Fitting a minibinder to an Acinetobacter pseudouridine synthase

A tyrosine beside a proline-rich loop is the landmark of this site on a pseudouridine synthase RsuA/RluA-like domain-containing protein from an unclassified Acinetobacter. All structures and outcomes here are computed, not measured.

The target, possibly one domain of that protein: MVFALTREAQKIISRQFQDRQTDKTYQAIVAGTLEGEGTVDVPVIYDPSRPPLHIAEPNHNKPALTHWQAVEHFEIQGQPVTRVKLTPITGRSHQLRVHMQYLGHPIIGDTLYATAEQQQLMPRLCLHAEQLSFIHPKNAEKIEFYCPVPF

The starting 93-residue minibinder: SNDIEYSAEVSDPEDYPDGGAYVKFIATSKEHGLTITMWYIDEDENEYILNFIFNYEDGTVRQVYFRFKGENALLSVEEAQEIFLDEVREVMP

The two are predicted to dock like this:
Amino acid sequence: MVFALTREAQKIISRQFQDRQTDKTYQAIVAGTLEGEGTVDVPVIYDPSRPPLHIAEPNHNKPALTHWQAVEHFEIQGQPVTRVKLTPITGRSHQLRVHMQYLGHPIIGDTLYATAEQQQLMPRLCLHAEQLSFIHPKNAEKIEFYCPVPF
Amino acid sequence: SNDIEYSAEVSDPEDYPDGGAYVKFIATSKEHGLTITMWYIDEDENEYILNFIFNYEDGTVRQVYFRFKGENALLSVEEAQEIFLDEVREVMP
């Protein structure tokens, strides 16, 4: 028997493969208390032994760089969490999720990189692109869009 | 073969805003004692991965994966599905 994926599934996959931009900013909710701001500068590569996982690998030739800034501390179900602003400088697959796990502060609701306890705190991955920018095609002005976080 | 059960899993787009979406194809045959899984994974730099995992009922696991790259290397889901089905027909006729 041969199966076929739905047309909508095909469109979703195709859009995901097309939408890798490095000029976005993101908001996330991460596990634990993270203060201040900093960077994570560690290569990120696919881990073939555990698909579809990726891993931070310090001695690899796929550089990845993320700036992070703690914005707000609060609790979900009595567990400390931190809202962070994330600015990826590079666009490696799973980069933000892997980098925050590498820091010891996995993104809440992450089914791949967070513990079961951290995953269950929210019914979805708490990672959202909040700001996009592009050049207006008619007048060359930079335009910025703000997309409110749904969590 | 008529005893093969097929399924697929497509990643949720809300879970991959920073890339790395996938499709997972699965074929299971009780007659062959084998489950074949192929992961089709989008990667950065216009690459994709096909990762085949063969799980035999005796607990043996074999794995072969391929990384493809190039400006026009991406597959449609239909093309990825056909690659999977060709392998299934070869291994579980």

The binder's sheet lies against that tyrosine, target Tyr46, while a binder loop reaches target His94 and Arg97. Each variant is built on the incumbent, the best design so far, and its mutations carry forward only if it comes out ahead. Mutated residues are always the binder's, and the residues they touch are the target's.

Q: What follows from Phe25→Ile, Trp39→Leu and Leu74→Tyr? Only Trp39, on strand 3, has steady contacts, lying against Pro51 and Pro52.

A: The variant comes out far behind in the prediction, with no reliable placement. Aromatic rings stack well on prolines, so losing tryptophan is a plausible cause, though it is not tested alone.

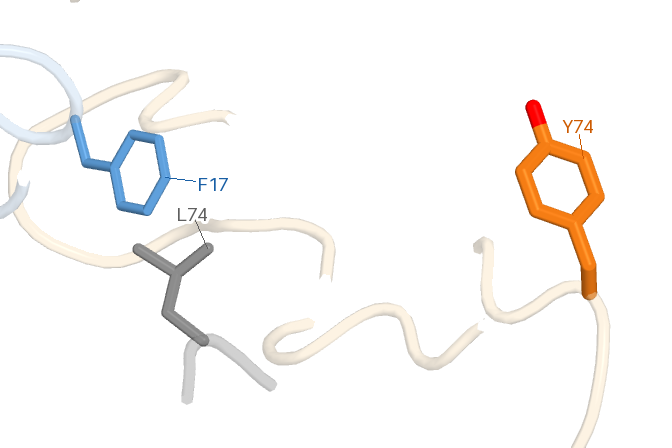
Leu74→Tyr near target Phe17, overlaid on the earlier pose, with the old side chain gray, the new orange and the target blue. Only one of the repeated predictions is pictured each time, with dashes for its possible hydrogen bonds; the text goes by what most predictions agree on, which may be fewer bonds.

Q: How do Val10→Arg, Gln63→Tyr and Gln81→Trp fare? Val10 on strand 1 has no steady partner, Gln63 on strand 5 hydrogen-bonds to the Pro48 backbone, and helical Gln81 grazes Phe3.

A: They fall far behind, and the binder finds no clear position. Three larger side chains may crowd the fold or interface, but the cause is unresolved.

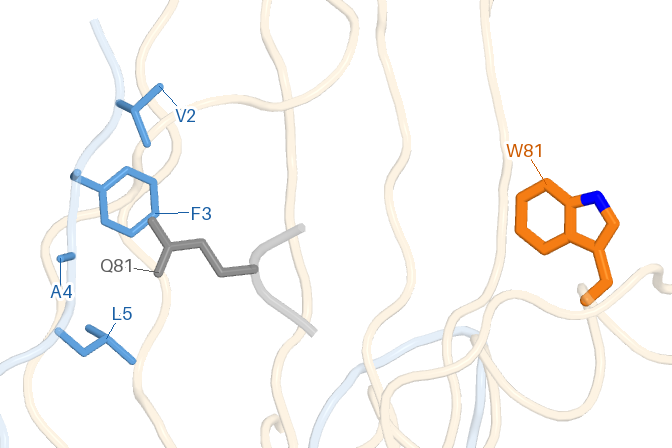
Gln81→Trp, overlaid on the earlier pose, near target Val2 and Phe3.

Q: What about Val10→Ile, Tyr65→Ile and Arg67→Met? Val10 lacks a partner, while on strand 5 Tyr65 rests on Pro48 and Arg67 sits near the likewise positive Lys62.

A: The prediction puts this variant far behind, without a dependable pose. Losing the ring on Pro48 may outweigh any relief from repulsion.

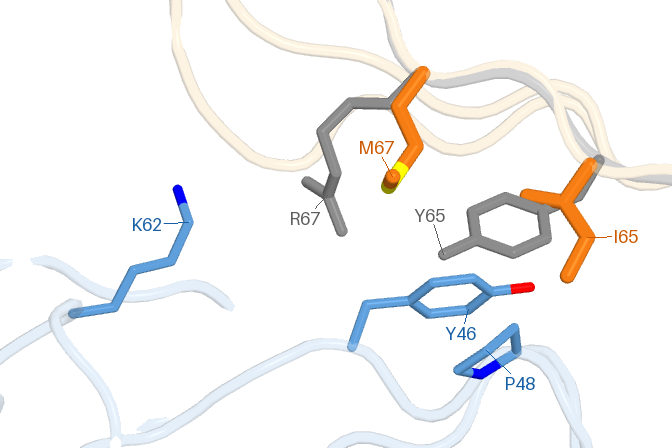
Arg67→Met and Tyr65→Ile, overlaid on the earlier pose, near target Tyr46, Pro48 and Lys62.

Q: What do Asn51→His, Arg67→Glu and Gln81→Glu do? Asn51 on strand 4 hydrogen-bonds to Tyr46 and the Pro48 backbone, Arg67 faces Lys62, and Gln81 brushes Phe3.

A: This variant comes out ahead and becomes the incumbent. In a shifted pose, His51 keeps the Tyr46 bond and lies against Pro48 and Pro51, Glu67 forms a salt bridge with Lys62, and Glu81 has no steady partner. Turning repulsion into attraction probably helps, as may the added ring, but their shares cannot be separated.

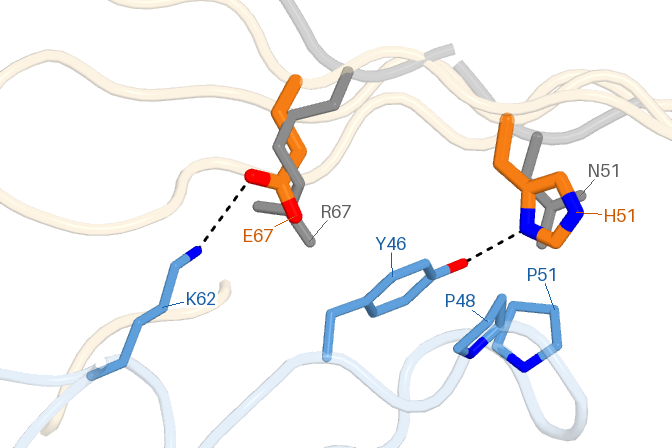
Asn51→His and Arg67→Glu with target Tyr46, Pro48, Pro51 and Lys62.

Q: Where do Tyr16→Arg, Tyr22→Ile and Ile41→Lys lead? In the loop, Tyr16 touches His94 and Arg97, and Tyr22 touches Pro52. Ile41 on strand 3 meets Tyr46 and Pro52.

A: The variant lands far behind, its placement uncertain. A positive charge near target Arg97, another in a nonpolar contact and the loss of aromatic rings could all contribute.

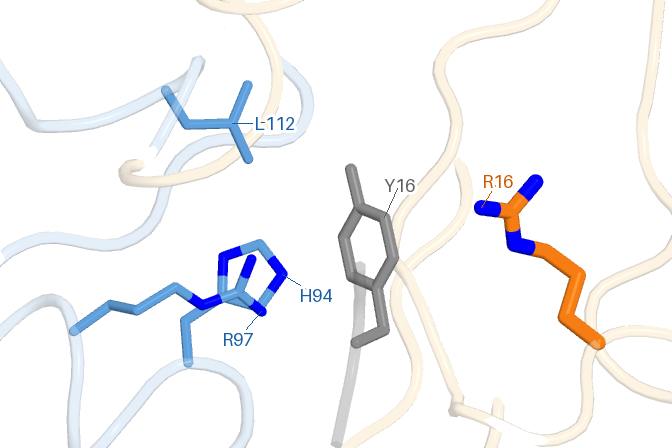
Tyr16→Arg, overlaid on the earlier pose, near target His94, Arg97 and Leu112.

Q: What happens with Asp15→Gln, Asp42→Pro and Phe68→Lys? The backbones of Asp15 in the loop and Asp42 on strand 3 hydrogen-bond to Arg97 and Ser93 respectively, while Phe68 on strand 5 has no lasting contact.

A: The prediction places the variant ahead, making it the incumbent. Gln15 adds a hydrogen bond to Thr111, Pro42 keeps the Ser93 bond and nestles against Ile13 and Phe17, and Lys68 stays free. The pose shifts, bringing binder Val10 onto target Ala9 and Ile12, and binder Pro13 onto Ile12. This nonpolar cover of a target helix may explain part of the gain.

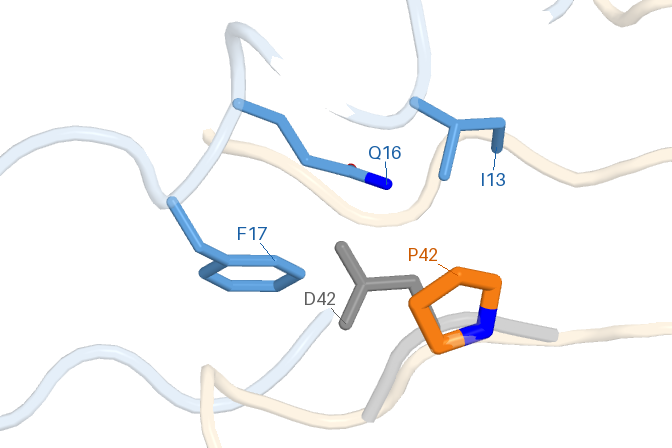
Asp42→Pro near target Ile13, Gln16 and Phe17, with the old binder overlaid on the new pose.

Q: How do Glu43→Thr, Glu47→Trp and Glu67→Tyr compare? On the sheet, Glu43 hydrogen-bonds to His54 and, by its backbone, Ser93. Glu43 and Glu47 pair with Arg92, and Glu47 and Glu67 with Lys62.

A: They come out behind. The binder shifts, Thr43 keeps only a backbone bond to Ser93, Trp47 finds no partner, and Tyr67 leans on and hydrogen-bonds to Lys62. Neutral residues seem to be poor substitutes for acids on this positive patch.

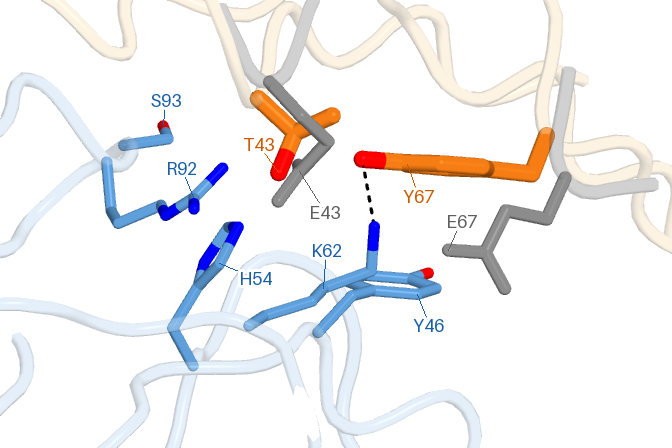
Glu43→Thr and Glu67→Tyr with target His54, Lys62, Arg92 and Ser93.

Q: What is the effect of Tyr40→Phe, Asp44→Glu and Glu81→Gln? On strand 3, Tyr40 skims Ile13 and Asp44 pairs with Arg92, while Glu81 just reaches Val2.

A: The variant comes out about level, so the incumbent stays. Phe40 settles on Ile13, Glu44 keeps the salt bridge, and Gln81 touches Val2 and hydrogen-bonds to Thr6. Losses elsewhere, such as binder Val23 leaving target Ile13, may offset these gains.

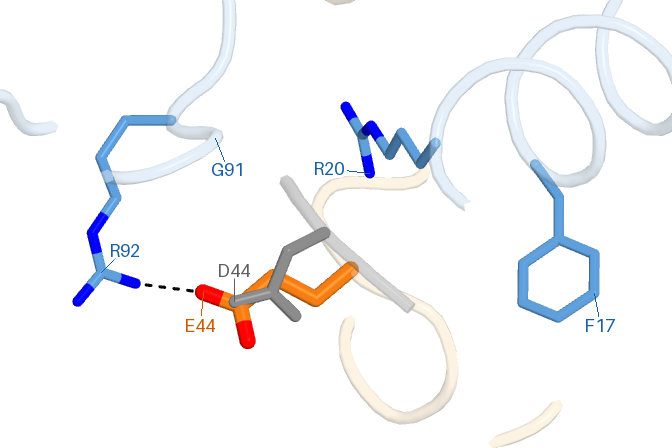
Asp44→Glu with target Phe17, Arg20 and Arg92.

Q: What comes of the loop mutations Gln15→Asn, Pro17→His and Tyr22→Phe? Gln15 bonds to Arg97 and Thr111, Pro17 rests on Leu125 and Leu127, and Tyr22 meets Pro52.

A: This set falls behind in the prediction. Phe22 still meets Pro52 in the altered pose, but Asn15 only brushes Arg124 and Leu127, and His17 makes no steady contact. The loop may need glutamine's reach, proline's compact ring, or both.

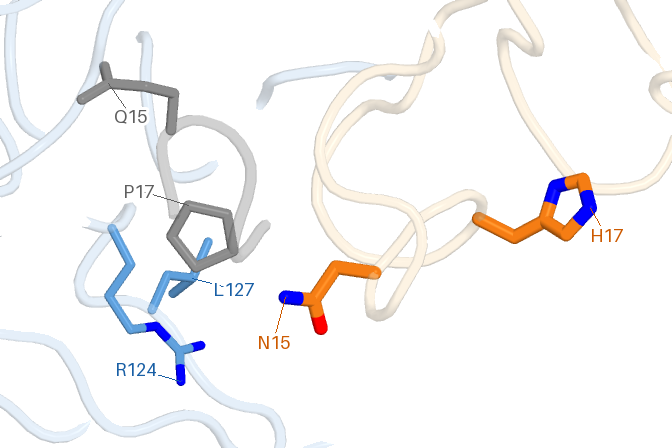
Pro17→His and Gln15→Asn near target Arg124 and Leu127, with the old binder overlaid on the new pose.

Q: And Pro17→Glu, Ala21→Ser and Ile41→Val? Pro17 lies on Leu125 and Leu127, the loop backbone at Ala21 bonds to Gln16, and Ile41 contacts Tyr46 and Pro52.

A: The variant ends up behind. As the pose moves, Glu17 pairs with Arg124 and bonds to His128, Ser21 loses Gln16, and Val41 scarcely reaches Tyr46, Pro52 and His54. The new polar contacts apparently fail to repay the lost nonpolar packing.

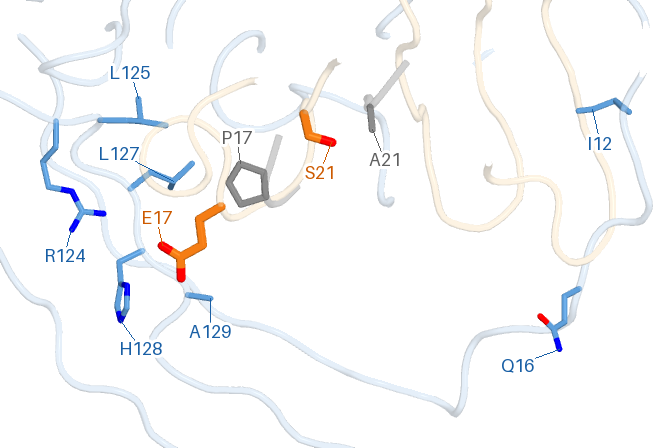
Pro17→Glu and Ala21→Ser with target Gln16, Arg124, Leu125, Leu127 and His128.

Q: What results from Gln15→Arg, Glu43→Lys and Ile49→Ala? Gln15 bonds to Arg97 and Thr111, Glu43 engages His54, Arg92 and Ser93, and Ile49 on strand 4 presses on Tyr46.

A: Far behind in the prediction, the variant has no trustworthy pose. Likely causes are positive charges aimed at target arginines and thinner cover for Tyr46.

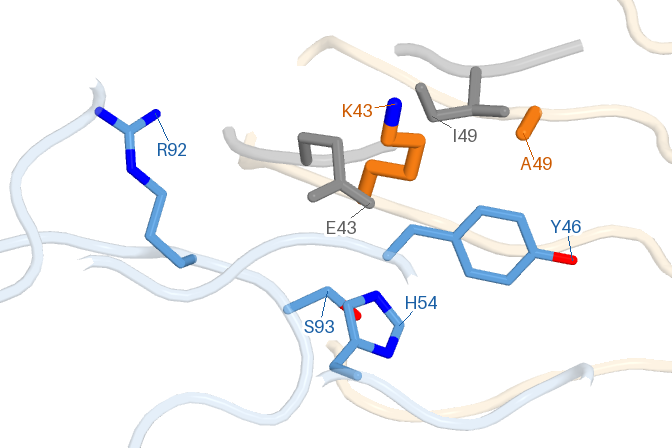
Glu43→Lys and Ile49→Ala with target Tyr46, His54, Arg92 and Ser93.

Q: How do Ala21→Pro, Pro42→Tyr and Glu45→Asp turn out? Ala21 bonds to Gln16, Pro42 touches Ile13, Phe17 and Ser93, and Glu45 in a loop pairs with Arg20.

A: The prediction is roughly a tie, and the incumbent remains. Pro21 loses Gln16, Tyr42 keeps only the backbone bond to Ser93, and Asp45 grazes Arg15. The shifted binder gives up contacts on the target helix, but its Tyr16 and Asp18 gain target Arg97 and His94 respectively, perhaps in compensation.

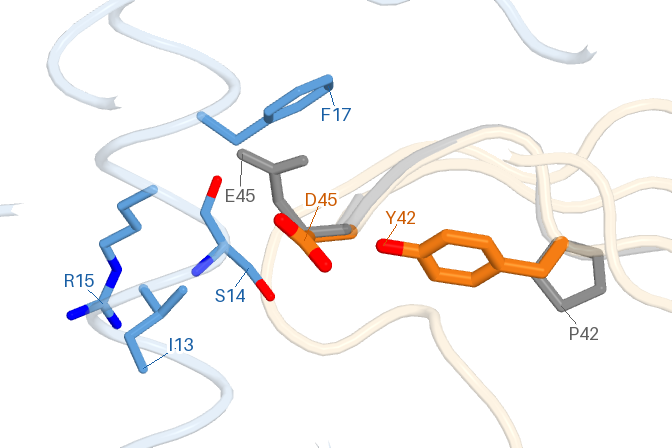
Pro42→Tyr and Glu45→Asp near target Ile13, Arg15 and Phe17, with the old binder overlaid on the new pose.

Q: What about Ala21→Gly, Glu43→Met and Ile49→Thr? Ala21 bonds to Gln16, Glu43 contacts His54, Arg92 and Ser93, and Ile49 lies on Tyr46.

A: They come out behind. With the pose displaced, Gly21 has no partner and Thr49 still touches Tyr46. Met43 holds Ser93 by its backbone but trades His54 and Arg92 for Ile45 and Tyr46. Every variant replacing Glu43 has fallen behind, suggesting that the acid matters, though none isolates it.

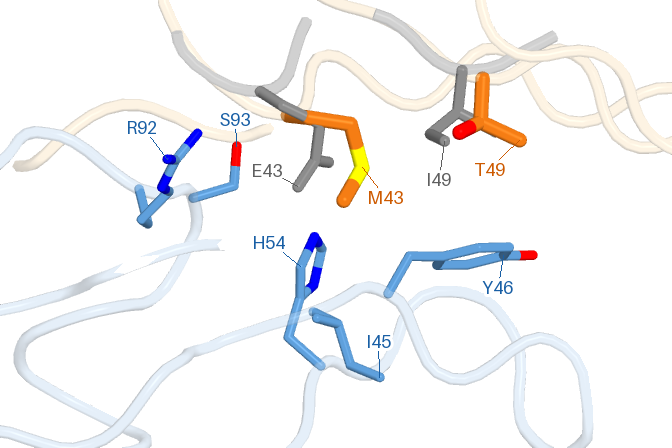
Glu43→Met and Ile49→Thr with target Ile45, Tyr46, His54 and Arg92.

Q: Where do Glu45→Ser, Tyr65→Phe and Glu81→Ala land? Glu45 pairs with Arg20, Tyr65 covers Tyr46 and Pro48, and Glu81 skims Val2.

A: The prediction leaves them behind the incumbent. Phe65 retains only Pro48, while Ser45 and Ala81 merely brush Phe17 and Thr6 respectively. The missing salt bridge or the lost Tyr46 contact could be responsible.

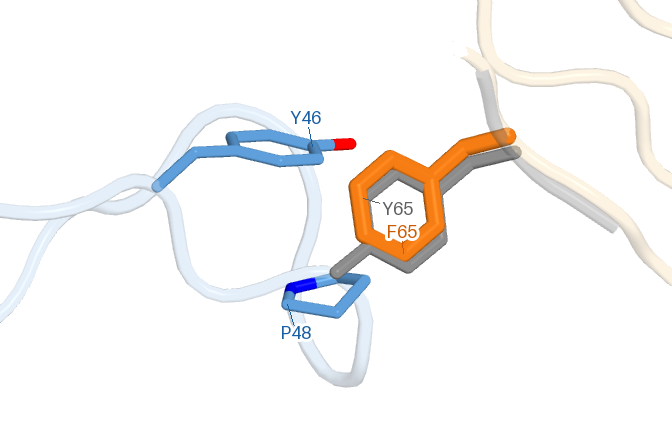
Tyr65→Phe with target Tyr46 and Pro48.

Q: What do Ala21→Lys, Val23→Tyr and Glu67→Leu bring? Ala21 bonds to Gln16, Val23 on strand 2 touches Ile13, and Glu67 pairs with Lys62.

A: This variant comes out behind. The pose changes, Lys21 and Tyr23 lack steady partners, and Leu67 hardly reaches Lys62. Losing the charge pair probably costs something, and tyrosine may be too bulky beside the target helix.

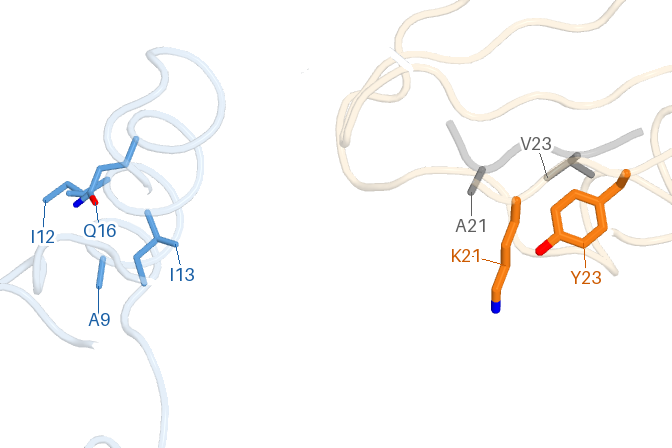
Ala21→Lys and Val23→Tyr with target Ala9, Ile12, Ile13 and Gln16.

Q: How do Tyr6→Phe, Glu14→Asn and Ala21→Gly fare? Tyr6 on strand 1 grazes Val2, Glu14 in the loop grazes Leu125, and Ala21 bonds to Gln16.

A: Ahead in the prediction, this variant takes over as incumbent. Phe6 lies against Val2 and Phe3, Asn14 touches Arg124 and bonds backbone to backbone with Leu125, and Gly21 releases Gln16. Binder Gln15 also gains hydrogen bonds to target Arg97 and the backbones of Gly109 and Thr111. A better-seated loop and added nonpolar contact may both contribute.

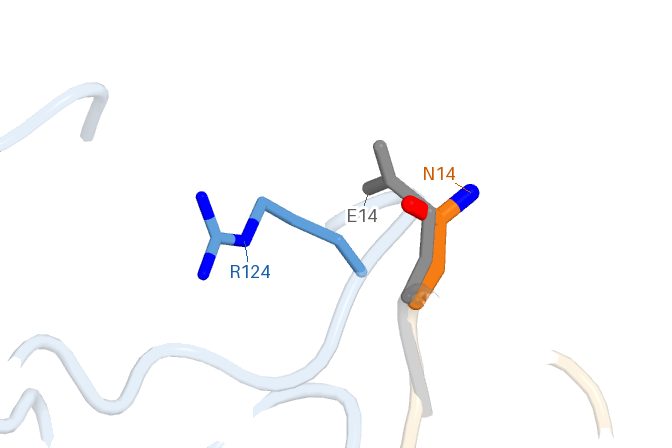
Glu14→Asn with target Arg124.

Q: What follows from Gln15→Lys, Glu47→Asn and Ile49→Leu? Gln15 bonds to Arg97, Gly109 and Thr111, while on strand 4 Glu47 pairs with Lys62 and Ile49 touches Tyr46.

A: The variant comes out far behind. Leu49 keeps Tyr46, but Lys15 only skims Arg97 and Leu125, Asn47 has no partner, and binder Asn14 loses its bond to target Leu125. The broken loop network and lost salt bridge are the likely reasons.

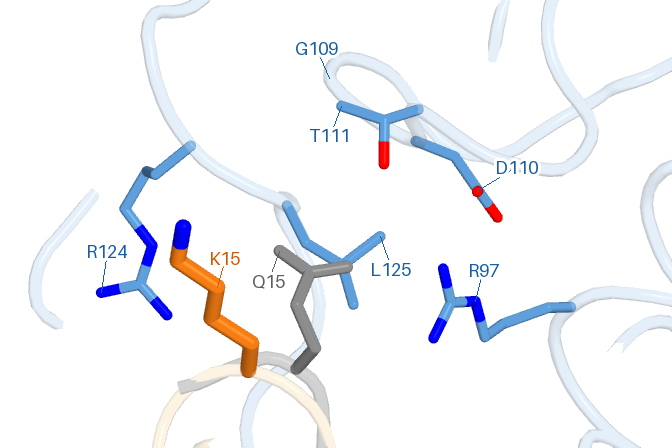
Gln15→Lys with target Arg97, Gly109, Thr111 and Leu125.

The best design overall carries Tyr6→Phe, Glu14→Asn, Asp15→Gln, Ala21→Gly, Asp42→Pro, Asn51→His, Arg67→Glu, Phe68→Lys and Gln81→Glu. It comes out far ahead of the start in the prediction, with a confidently modelled interface.

Its sequence: SNDIEFSAEVSDPNQYPDGGGYVKFIATSKEHGLTITMWYIPEDENEYILHFIFNYEDGTVRQVYFEKKGENALLSVEEAEEIFLDEVREVMP

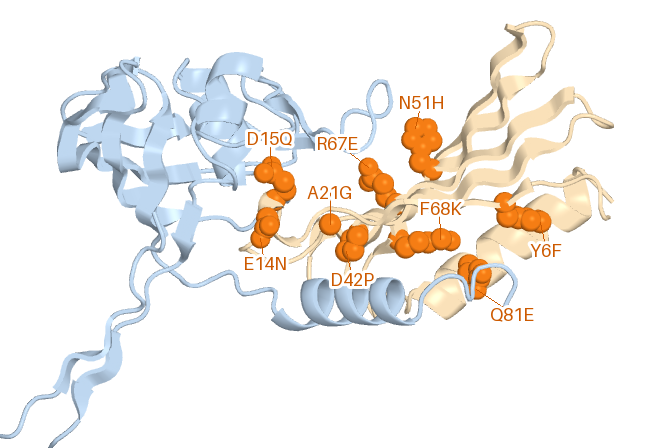
The whole final complex, with the target pale blue, the binder pale orange and side chains that differ from the start as orange spheres.

Because mutations always come in groups, what this target wants is inferred from patterns. The predictions favor rings and branched nonpolar side chains around target Tyr46, Pro48, Pro51 and Pro52, supplied by binder Tyr22, Trp39, Ile41, Ile49, His51 and Tyr65. Beside them they favor acids, with binder Glu47 and Glu67 facing target Lys62, and binder Glu43 bonding to target His54.

In the binder's loop, they favor glutamine at 15 for hydrogen bonds to target Arg97, Gly109 and Thr111, a backbone at 14 that reaches target Leu125, and proline at 17 against target Leu125 and Leu127. Nonpolar binder residues at 6, 10, 13, 23 and 42 extend the interface over the target's N-terminal residues and helix. The predictions argue against positive charges at binder positions 15, 16, 41, 43 and 67, against neutralizing the acids that face the target, and against trimming the side chains that cover its tyrosine and prolines.